The starting design was a 91-residue minibinder that laid its first two helices, and the loop between them, across strands and neighbouring loops of its target, the FAD-binding FR-type domain of the ferric vulnibactin reductase VuuB from Vibrio vulnificus.

Target sequence: VYPMLLDFVRKETISKNLLRVTLTGEDLIGFPEDQNGSHIKVFFPNQASGILQLPVREGDNVIWPEHKPVPRAYSVRQYRAAVNELDIDFVTHGEETPGGGWALKADIGSQIGLIGPAGPDPLI

Starting binder sequence: SLSPAEILVRLLPPLVHFQSAEDAEKYLRFVVNRIHRSARAAGSSGREERAFDELLRRAPGYAEEWGRASSEAERIALVQRIKDDVIRLFQ

Predicted starting complex, target first:
Amino acid sequence: VYPMLLDFVRKETISKNLLRVTLTGEDLIGFPEDQNGSHIKVFFPNQASGILQLPVREGDNVIWPEHKPVPRAYSVRQYRAAVNELDIDFVTHGEETPGGGWALKADIGSQIGLIGPAGPDPLI
Amino acid sequence: SLSPAEILVRLLPPLVHFQSAEDAEKYLRFVVNRIHRSARAAGSSGREERAFDELLRRAPGYAEEWGRASSEAERIALVQRIKDDVIRLFQ
């Protein structure tokens, strides 16, 4: 219902401008399998403060935090339930972008928020 | 709904796939401290506090064992032993 808080585990350079980031976390437990390609929204730390805070739902209202996160759309690359790991591929174009820049700088202790998966929206 | 021990056990498997003992220790400490803060905010018991402290004391030793492991299978076995230690410490 609300963004999951996920922790950085490791990253791997797949190609020149493509990083595969592996994430885990308590909130990720029970994430559905077989979601490769499914849509997710990732929340990155506030660019001014570097602090990650996530919105919460209170009744019909969403309460936004003081340090507003930066949302960006991504796709599930793979979830491995046996080890509770989620892969997301990040296209990178320098360190200044909210998503690719985060991935380039990410290390143990880095966190993101995640909403999803929202299954593929069928054109069918 | 999950106890601190149950959460910790489920967060240990990523240890199998680190690039160095240093990163494995860093991750282990990060997870233990994060769950510790949550448990303390919820009113952790004296036994739980001692379990968290003991895990932090053991972390360098676990990292040394991780560094000596020569295969993924050995790292999986280490992670299972850490899970067993967590269960024991929180009992």

On the binder's first helix, Ile7, Arg10 and Leu11 met target Glu26, Ile29 and Gly25, respectively, while Pro13, Pro14 and His17 covered a patch that included target Val9, Arg10 and Val83. Phe18 in the binder's loop touched target Val9 and Ile108, and the second helix ran past target Ile108 to Asp7. All structures and binding effects described here were computed, and only experiments could confirm them. Each step altered the template, meaning the best design up to that point.

The first step combined two changes, L11N/D23V. Binder Leu11 had rested against target Gly25, and binder Asp23 had touched target Ile108 near the like-charged Asp107. The pair was expected to reduce affinity greatly, and no reliable bound arrangement emerged. A polar amide may have been a poor substitute for leucine's nonpolar surface, but this step alone could not separate the two changes.

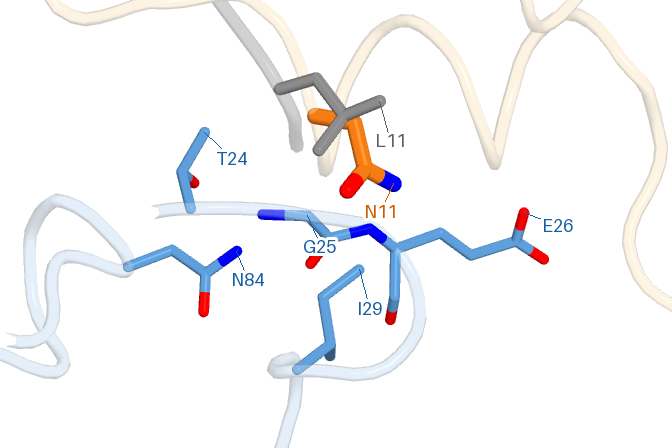
L11N overlaid on the template's pose near target Thr24, Gly25 and Glu26, with the old side chain in gray, the new one in orange and target residues in blue. The close-ups each come from a single predicted structure, whose polar contacts are dashed; some don't hold up in repeat predictions, and the text doesn't count them.

R34E reversed the charge of a second-helix residue that had lain against target Asp7 and formed a salt bridge with it. The change was expected to reduce affinity. The binder could not be placed with confidence, though repulsion between the new carboxylate and the aspartate was a plausible cause.

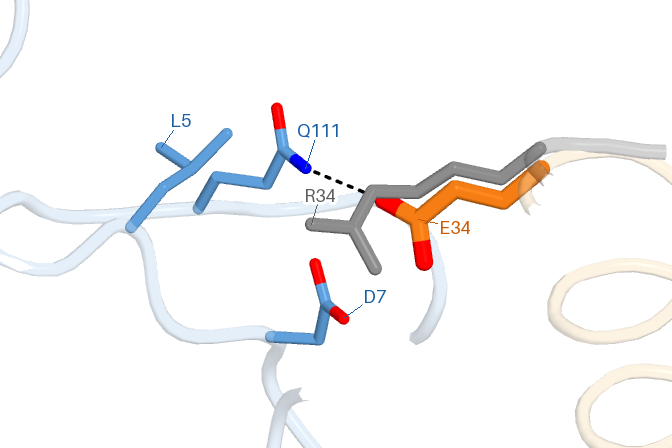
R34E beside target Leu5, Asp7 and Gln111.

In the binder's loop, F18W enlarged the aromatic ring that had contacted target Val9 and Ile108. A large loss of affinity was predicted. The variant's position was too uncertain for contacts to be read, but the indole may have been too bulky for the space beside these two branched side chains.

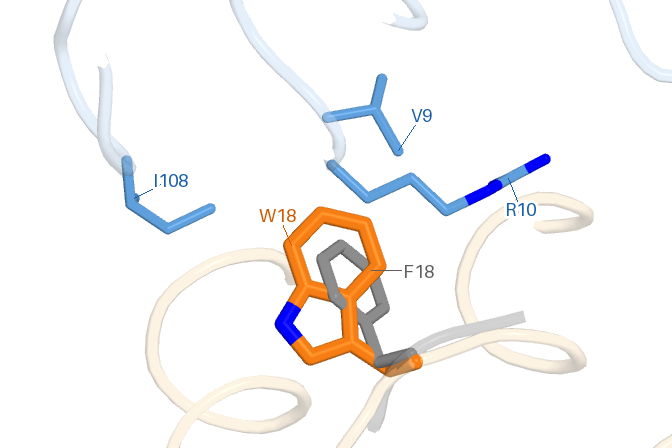
F18W with target Val9, Arg10 and Ile108.

K26Y put an aromatic ring on the second helix, where binder Lys26 had leaned on target Ile108. This was expected to reduce affinity sharply, and the model gave no dependable pose. A flexible, positive side chain probably suited a site next to target Asp107 better than a rigid, neutral ring.

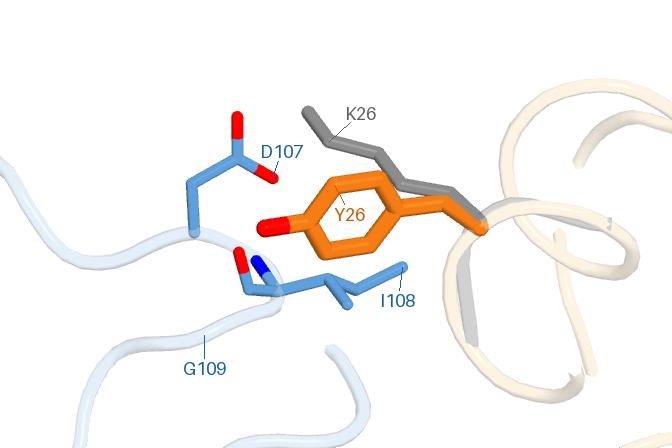
K26Y overlaid on the template's pose, with target Asp107, Ile108 and Gly109.

P13I replaced the first-helix proline that had sat against target Val83. Predicted affinity fell steeply, and no clear binding mode remained. Since isoleucine is also nonpolar, proline's compact ring or its restraint on the backbone may have mattered more than hydrophobicity.

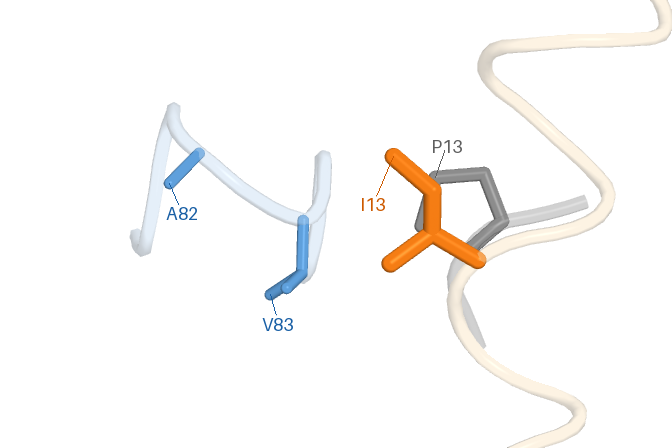
P13I next to target Ala82 and Val83.

R34K exchanged one positive residue for another at the binder's salt bridge to target Asp7. It was expected to enhance affinity greatly, and the variant became the template. Lys34 kept both the packing and the salt bridge, while binder Phe30 gained a contact with target Ile108. The smaller charged group may have let the second helix settle more closely, although the contacts changed little for so large an effect.

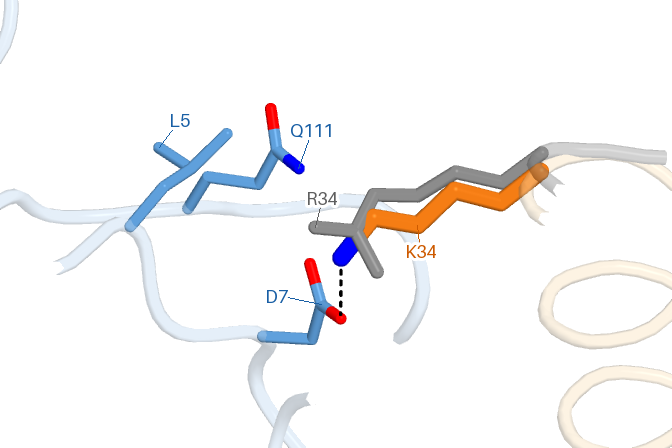
R34K beside target Leu5, Asp7 and Gln111.

On the first helix, I7R introduced a charge where binder Ile7 had touched target Glu26. The change was expected to enhance affinity and was carried forward with R34K. Arg7 still lay along the glutamate and now formed a salt bridge with it, the likely source of the gain. Binder Leu11 also reached target Glu26, and binder His17 reached target Val83. Meanwhile, binder Pro14 lost contact with target Glu85, and binder Lys34 held target Asp7 through its salt bridge alone.

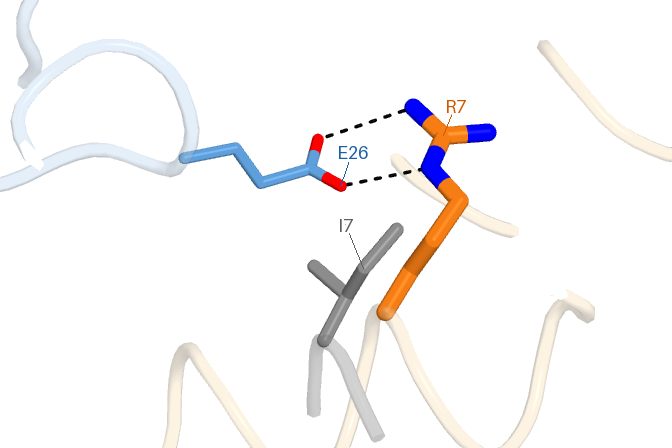
I7R and target Glu26.

L11F placed a ring where binder Leu11 had covered target Gly25 and Glu26. Affinity was predicted to fall, so leucine stayed. Phenylalanine touched the same two residues, leaving the loss unexplained by contacts, though a flat ring may have fitted less comfortably so near the target's backbone.

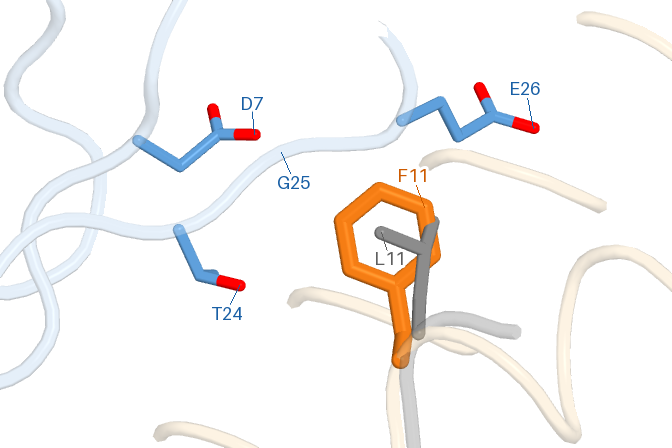
L11F among target Asp7, Thr24, Gly25 and Glu26.

R7W swapped the arginine that had paired with target Glu26 for a large, neutral aromatic. The swap was expected to reduce affinity substantially. Trp7 contacted target Glu26 and Ile29 but could not form a salt bridge, and binder Lys34 gained one to that glutamate. Extra packing apparently did not make up for a positive charge at position 7.

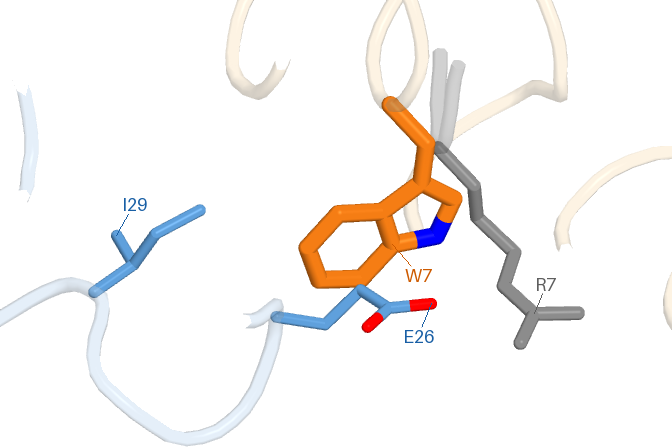
R7W with target Glu26 and Ile29.

D23V was then made alone, removing the binder aspartate that had rested on target Ile108. It was expected to leave affinity about the same, and the template kept Asp23. Val23 only grazed the isoleucine. Elsewhere, binder Pro14 gained a backbone hydrogen bond to target Arg10 and contact with target Glu85, while binder His17 left target Val83. The neutral result pointed to L11N as the likelier cause of the loss in the first step, although the template had changed since then.

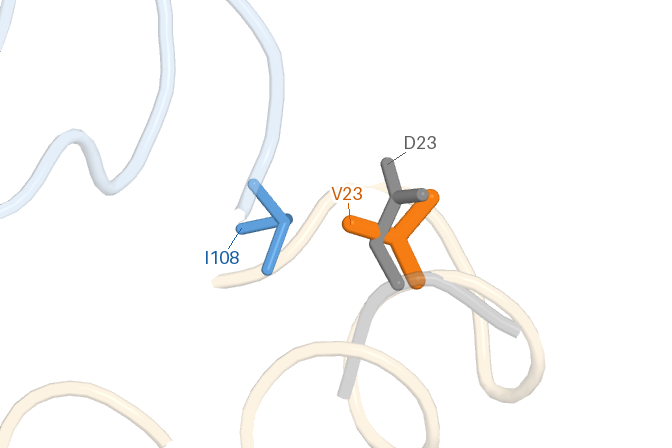
D23V next to target Ile108.

P14F substituted a large aromatic for the binder proline nestled against target Val9 and Thr24. The modelled effect was a severe drop in affinity, with no trustworthy placement of the binder. Phenylalanine may have been too large to sit against these strands, or the first helix may have needed proline to keep its local shape.

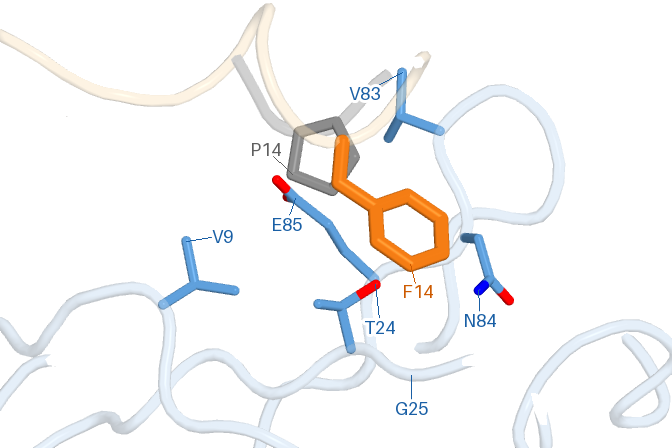
P14F among target Val9, Thr24, Val83 and Glu85.

F30K brought a positive charge to the second helix, where binder Phe30 had spanned target Asp7, Ile108 and Gly109. It was expected to reduce affinity by a wide margin. Lys30 formed a salt bridge with target Asp7 but gave up the ring's packing, and binder Lys34 switched from that aspartate to target Glu26. Binder Arg7 and Leu11 also lost some packing, while binder His17 and Gln19 gained contacts with target Arg10. The new lysine seemed to have displaced an existing charge pair at the cost of a useful nonpolar surface.

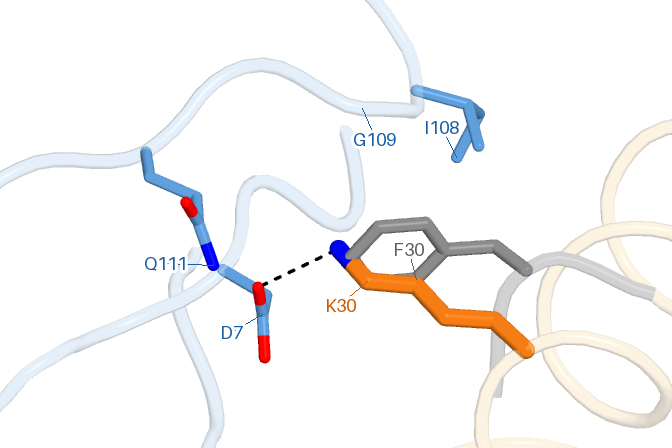
F30K with target Asp7, Ile108, Gly109 and Gln111.

K34R returned arginine to the position where binder Lys34 had bridged to target Asp7. The reversal was expected to reduce affinity, and lysine was retained. Arg34 made the same salt bridge, so the contacts did not account for the difference, but the predicted preference for lysine had now held with either isoleucine or arginine at binder position 7.

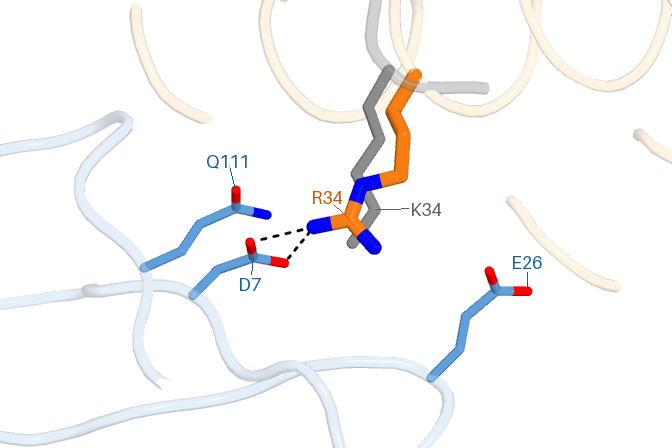
K34R near target Asp7, Glu26 and Gln111.

P13I/Y27F altered both helices. Binder Pro13 had touched target Val83, and binder Tyr27 had lain against target Thr24 and Ile108. Together the changes were expected to reduce affinity greatly. Both new side chains kept their predecessors' partners, which offered no explanation. P13I had already fared badly alone and may have been enough to cause the loss, so the value of the tyrosine hydroxyl remained unknown.

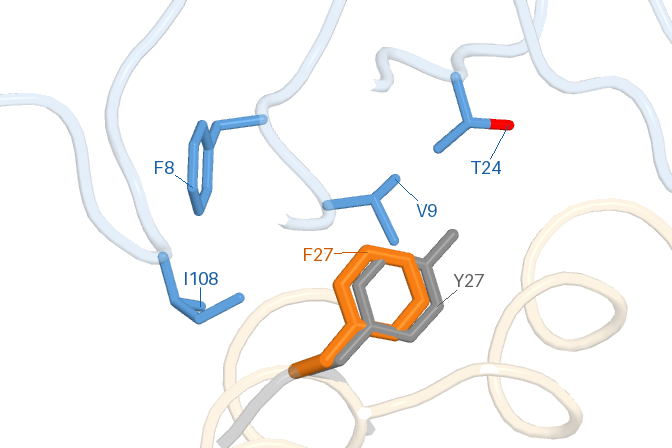
Y27F with target Phe8, Val9, Thr24 and Ile108.

P13F/Y27H varied the same two positions, putting phenylalanine in place of the proline on target Val83 and histidine in place of the tyrosine on target Thr24 and Ile108. Much weaker binding was predicted, and the bound geometry was uncertain. Removing the proline again offered a possible reason, but a smaller, more polar ring at binder position 27 could also have contributed.

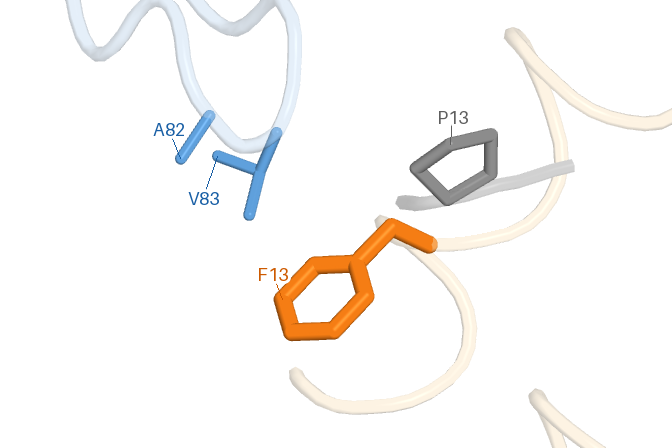
P13F next to target Ala82 and Val83.

H17Y/F18M changed two neighbours where the first helix gave way to the loop. Binder His17 had made a backbone hydrogen bond to target Arg10 and touched target Val83, while binder Phe18 had contacted target Val9 and Ile108. The pair was expected to enhance affinity and entered the template. Tyr17 preserved both of histidine's interactions, and Met18 kept only the contact with target Val9. Binder Pro14 regained target Glu85, and binder Gln19 came to rest against target Arg10. A flexible methionine might have let the loop settle where tryptophan could not, or tyrosine might have fitted its site better, but neither change was tested alone.

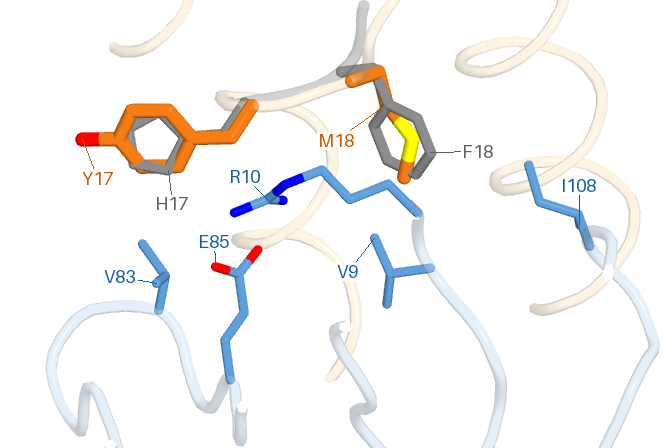
H17Y/F18M among target Val9, Arg10, Val83, Glu85 and Ile108.

The best design overall carried I7R/H17Y/F18M/R34K. Relative to the start, these changes were expected to enhance affinity greatly, and the interface was predicted with confidence.

Final binder sequence: SLSPAERLVRLLPPLVYMQSAEDAEKYLRFVVNKIHRSARAAGSSGREERAFDELLRRAPGYAEEWGRASSEAERIALVQRIKDDVIRLFQ

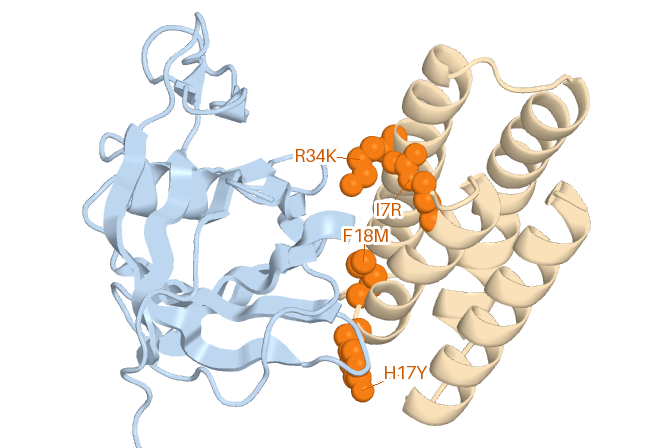
The whole final complex, with the target in pale blue, the binder in pale orange and the side chains of I7R/H17Y/F18M/R34K as orange spheres.

Taken together, the predictions favored a binder that met the target's acidic residues with positive side chains and covered the surface between them with closely fitted, mostly nonpolar ones. In the final model, binder Arg7 paired with target Glu26, binder Lys26 with target Asp107, and binder Lys34 with target Asp7, where lysine was preferred to arginine. The packing called for leucine at binder position 11 over target Gly25, compact prolines at 13 and 14 against target Val83, Val9 and Thr24, and phenylalanine at 30 over target Ile108 and Gly109. Binder Tyr17 and Met18 were favored as a pair, Tyr27 was never varied alone, and position 23 accepted either aspartate or valine.

The predictions argued against placing larger aromatics at binder positions 7, 11, 14, 18 or 26, replacing either interface proline, or setting an acid opposite target Asp7. They also disfavored trading the ring of binder Phe30 for a lysine, even though it formed a salt bridge. Added positive charge was favored where it met an unpaired acid on the target and kept the packing already made at that position.